A binder for this site on 2-amino-4-hydroxy-6-hydroxymethyldihydropteridine pyrophosphokinase, a folate-pathway enzyme from Bacteroidota, must cover a chemically mixed surface. A helix, a strand and the tail of the chain place aliphatic groups beside charged side chains and backbone groups that need hydrogen-bond partners. All structures and binding outcomes here are computed, and none has been tested by experiment.

Target sequence: MLNIYLGIGGNLGNRLENIRKVITLISERIAVPEKVSPIYLSEPWGFDHAKYFTNAVIKLNTDLLEDDVLKIILEIEKELKRIRTKSGYQGRTMDIDILYFGDKEIKRDNLEIPHPRIKDRLFVLLPLKDIEPSFIDPISKVNIIQMLESCNDKGKIKRLRYGA

Starting binder, the first parent sequence: QSEAEKMLEELKEIAAEMLEELKEILPEETYKEVEKEFKELEEEFEKLMKKYAKGEVPISRLRLKYWQAKLKFLEIFEKNQ

The binder meets the target with helices 1 and 3. Every mutation is in the binder, and each design is compared with the parent sequence, the best so far.

## Design 1: Glu21Leu and Phe77Leu

Glu21, in helix 1, forms a salt bridge with target Arg161 and a hydrogen bond with Tyr162, which Phe77 in helix 3 also touches. Replacing both with leucine sends computed binding sharply down. No reliable complex emerges. Losing the charge pair or the aromatic contact could be responsible.

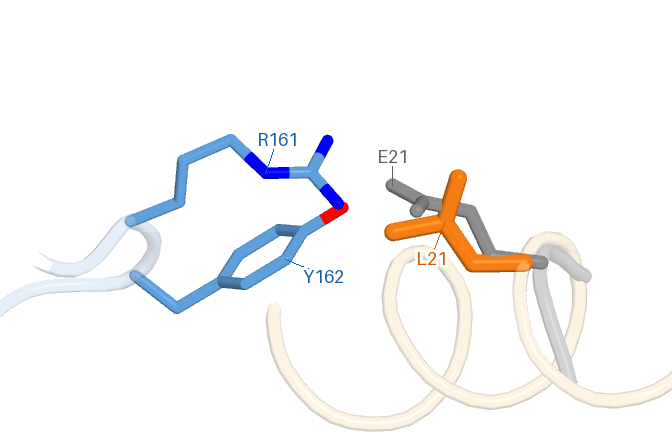
Glu21Leu overlaid on the parent's pose near Arg161 and Tyr162, with the old side chain gray, the new one orange and target residues blue. In every panel, a dashed line is a polar contact in that particular model; some don't hold up in repeat predictions, and the text doesn't count them.

## Design 2: Leu71Arg and Leu74Met

In helix 3, Leu71 rests against target Arg20, and Leu74 against Leu16 and Ile39. The double mutation is computed to be strongly unfavorable, and the binder's placement becomes uncertain. Arg71 might repel Arg20, though its effect cannot be separated from that of Met74.

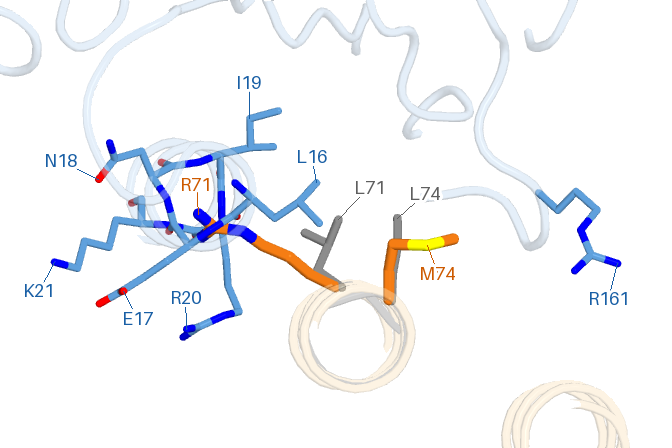
Leu71Arg and Leu74Met overlaid on the parent's pose near Leu16, Arg20 and Arg161.

## Design 3: Phe77Tyr

This mutation adds a hydroxyl to the ring that touches target Tyr162. Computed binding is essentially unchanged, so the parent sequence stays. Tyr77 keeps the contact, and its hydroxyl appears to add little.

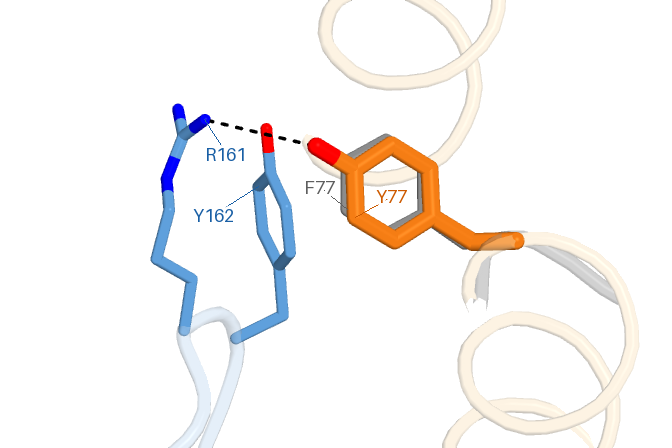
Phe77Tyr beside Arg161 and Tyr162.

## Design 4: Gln68Tyr and Glu78Ile

In helix 3, Gln68 hydrogen-bonds to target Thr24, while Glu78 lies against Leu16 and Leu160. The mutant is a much poorer predicted binder. Tyr68 leans on Arg20 instead, and Ile78 only grazes Leu16. The binder's Trp67 loses its hold on Pro33 and Lys35, and Glu75 its hydrogen bond to target Asn14, suggesting that one or both mutations unseat the helix.

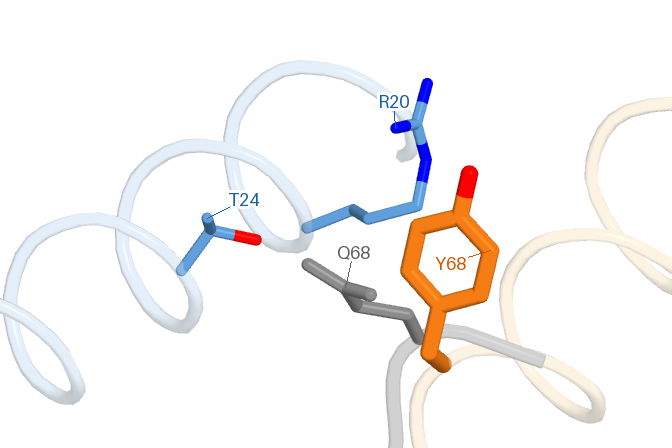
Gln68Tyr with Arg20 and Thr24.

## Design 5: Leu71Asp

A carboxylate replaces the leucine lying against target Arg20. Computed binding drops steeply, leaving no dependable model of the complex. Although aspartate could pair with arginine, this position probably needs to cover the hydrocarbon part of Arg20, where burying either charge would be costly.

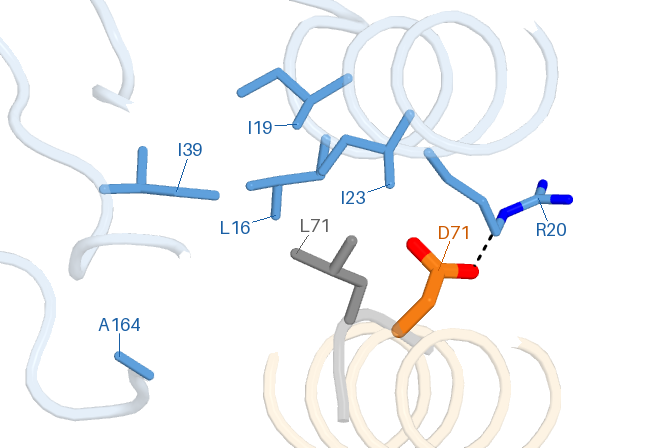
Leu71Asp among Leu16, Ile19, Arg20, Ile23 and Ile39.

## Design 6: Met18Trp

Met18, in helix 1, touches target Tyr162. Tryptophan here is computed to be favorable, and this design becomes the parent sequence.

Trp18 lies against Arg161 and hydrogen-bonds to the backbone of Gly163. The binder's Ile14 now reaches Gly163 and Ala164, and its Glu17 forms a salt bridge with Arg161, while Glu17, Glu21 and Phe77 give up contacts with Tyr162. The indole, with a broad face and an NH donor, likely secures the target's tail in a way methionine cannot.

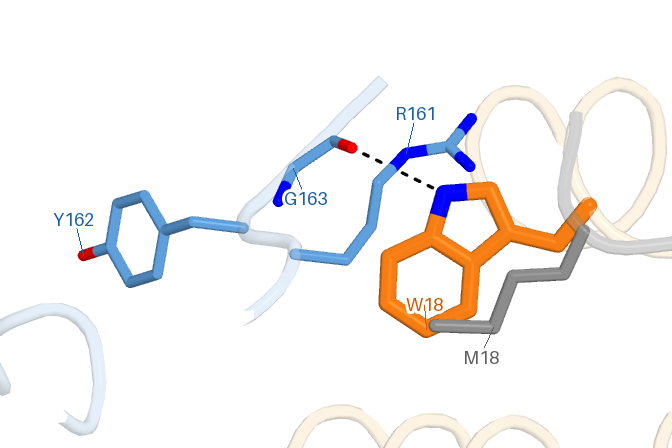
Met18Trp with Arg161, Tyr162 and Gly163.

## Design 7: Glu21Tyr and Glu75Asn

Glu21 pairs with target Arg161. Glu75, in helix 3, pairs with target Arg20 and touches that chain's Leu16 and Glu17. Together the mutations give a far poorer predicted binder, with no well-defined binding mode. Removing the partners of both arginines is a plausible cause, but neither loss is tested alone.

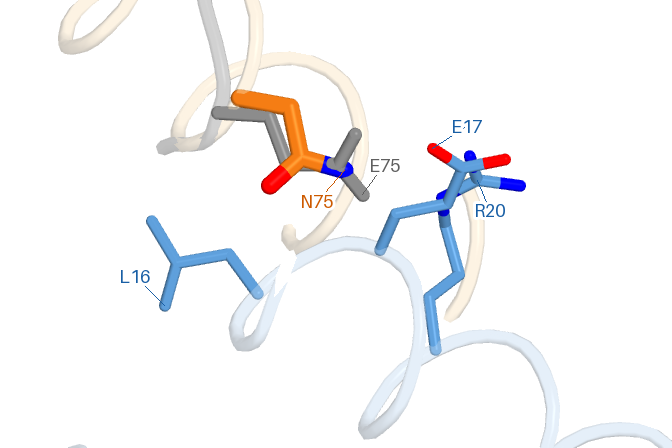
Glu75Asn overlaid on the parent's pose near Leu16, Glu17 and Arg20.

## Design 8: Ile14Asn

Ile14, in helix 1, covers target Gly163 and Ala164. With asparagine there, computed binding goes down sharply. Asn14 merely brushes Tyr162 and Gly163, and the binder loses both the Trp18 hydrogen bond and its Glu17 salt bridge. The nonpolar isoleucine seems to hold the tail where those neighbors can engage it.

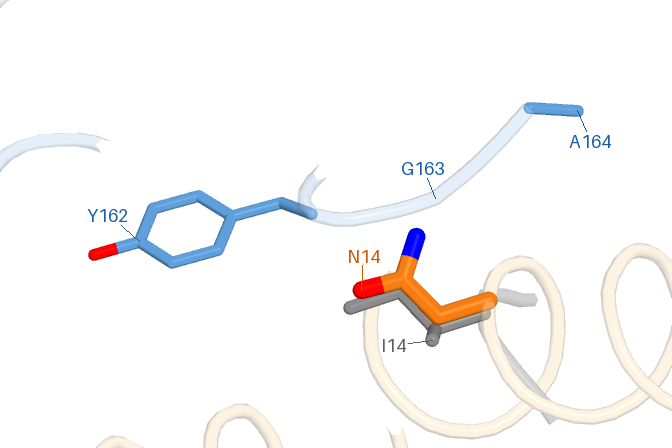
Ile14Asn near Tyr162, Gly163 and Ala164.

## Design 9: Glu78Met

Glu78 lies against target Leu16 and Leu160. Methionine is computed to be about neutral and is not carried forward. Met78 touches Leu160 but leaves Leu16. The charge appears dispensable, and a long, unbranched side chain may be enough.

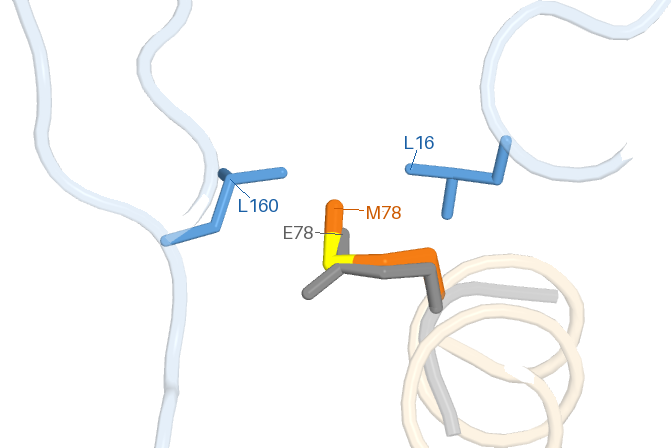
Glu78Met with Leu16 and Leu160.

## Design 10: Trp67His and Gln68Leu

Trp67, in helix 3, hydrogen-bonds to the backbone of target Pro33 and rests on Lys35 and Val36, while Gln68 bonds to Thr24. Computed binding goes up, and both mutations enter the parent sequence.

His67 preserves the tryptophan's contacts and also fits against Pro33. Leu68 trades the hydrogen bond for contact with Arg20 and Ile23, and the binder's Ser60 meets Val32. A compact ring and added nonpolar contact may seat the helix better, but neither mutation can be credited alone.

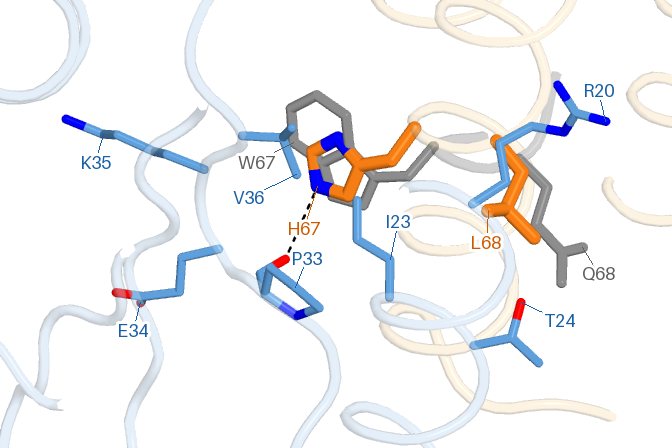
Trp67His and Gln68Leu with Arg20, Ile23, Thr24 and Pro33 through Val36.

## Design 11: Ile14Asn

In the new parent sequence, Ile14 still covers target Gly163 and Ala164. Asparagine is computed to be unfavorable here. It scarcely reaches Tyr162, and although the binder's Lys70 gains contact with Gly163, the Trp18 hydrogen bond disappears again. This supports the idea that Ile14 positions the tail.

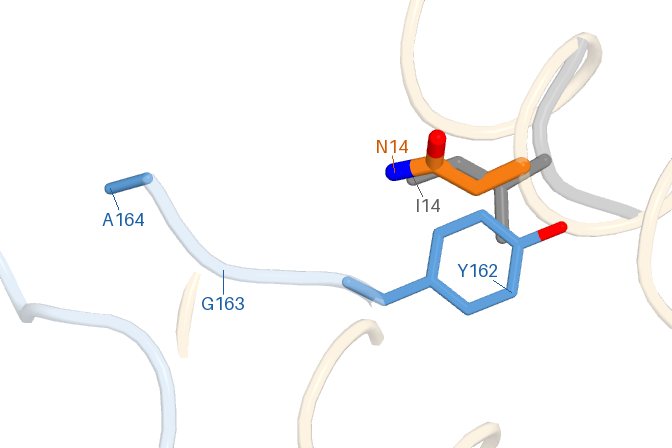
Ile14Asn beside Tyr162, Gly163 and Ala164.

## Design 12: Leu68Trp

Leu68 sits against target Arg20 and Ile23. The tryptophan variant is a much poorer predicted binder. Trp68 keeps Arg20 but misses Ile23, as Tyr68 does in design 4. An aromatic ring may be too bulky to settle against this part of the target helix.

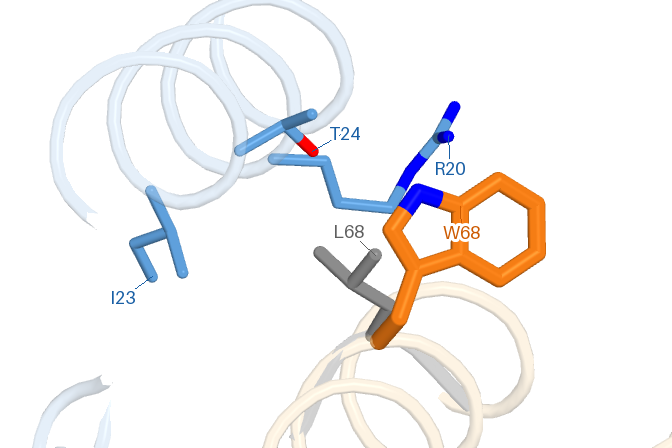
Leu68Trp with Arg20, Ile23 and Thr24.

## Design 13: Leu71Ile

Leu71 now contacts target Arg20 and Ile39. Its isomer leaves computed binding about level, and the parent sequence stands. Ile71 reaches the same partners, suggesting that nonpolar character matters more here than branching.

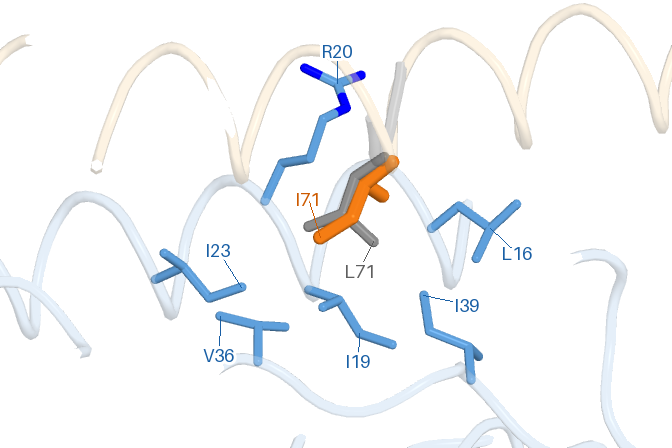
Leu71Ile among Leu16, Ile19, Arg20, Ile23, Val36 and Ile39.

## Design 14: Glu21Asp and Leu74Gln

Glu21 pairs with target Arg161, and Leu74 touches Leu16, Ile39, Leu160 and Arg161. The combination makes little difference to computed binding and is not kept. Asp21 retains the salt bridge, so the shorter acid seems sufficient. Gln74 holds only Leu16 and Leu160, while the binder's Leu71 picks up Ile19. The contacts do not clearly explain why this thinner packing is tolerated.

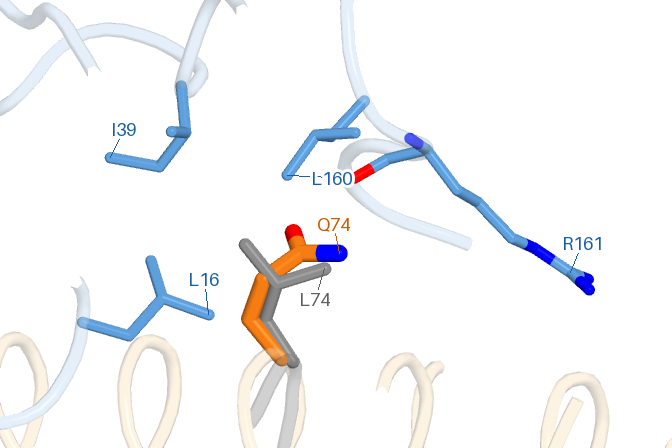
Leu74Gln with Leu16, Ile39, Leu160 and Arg161.

## Design 15: Ile14Asn and Leu71Ile

Ile14 covers target Gly163 and Ala164, and Leu71 contacts Arg20 and Ile39. Mutating both brings computed binding down. Asn14 touches Gly163 and Ile71 adds Tyr162, but the binder's Trp18 hydrogen bond and Glu17 salt bridge are lost. Since Leu71Ile alone is neutral and Ile14Asn alone unfavorable, asparagine is the likely cause.

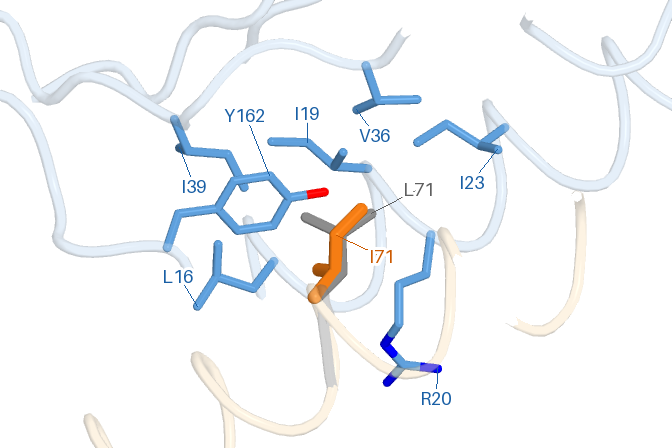
Leu71Ile with Leu16, Arg20, Ile39 and Tyr162.

## What the target asks of a binder

The best sequence is design 10, which carries Met18Trp, Trp67His and Gln68Leu. It is a far better predicted binder than the starting sequence, and its interface is modelled with confidence.

Final sequence: QSEAEKMLEELKEIAAEWLEELKEILPEETYKEVEKEFKELEEEFEKLMKKYAKGEVPISRLRLKYHLAKLKFLEIFEKNQ

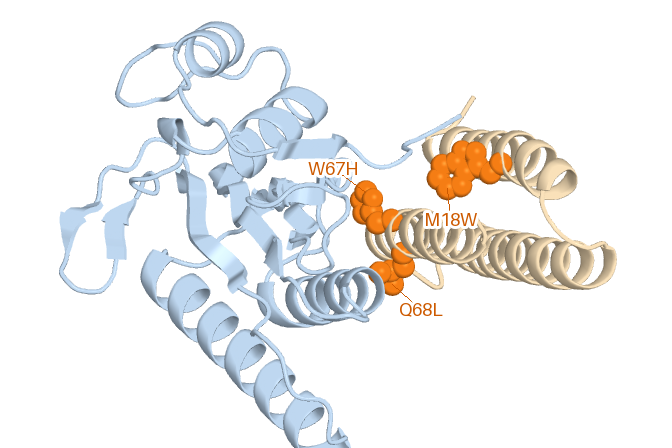
The final complex, with the target pale blue, the binder pale orange and side chains that differ from the start as orange spheres.

On binder helix 1, the predictions favor nonpolar Ile14 and hydrogen-bonding Trp18 against the target's tail, with acids at positions 17 and 21 facing Arg161.

On helix 3, they favor His67 at the Pro33 backbone together with Leu68 against Ile23, and leucine or isoleucine at 71 against Arg20 and Ile39. Leu64 covers target Ser27 and Val32, and Glu75 pairs with Arg20, though neither is tested alone. There is more latitude at 74, 77 and 78, where glutamine (alongside Asp21), tyrosine and methionine, respectively, are tolerated.

The predictions argue against asparagine at 14, a charge at 71, a large aromatic at 68 and removing the acids at 21 and 75 together.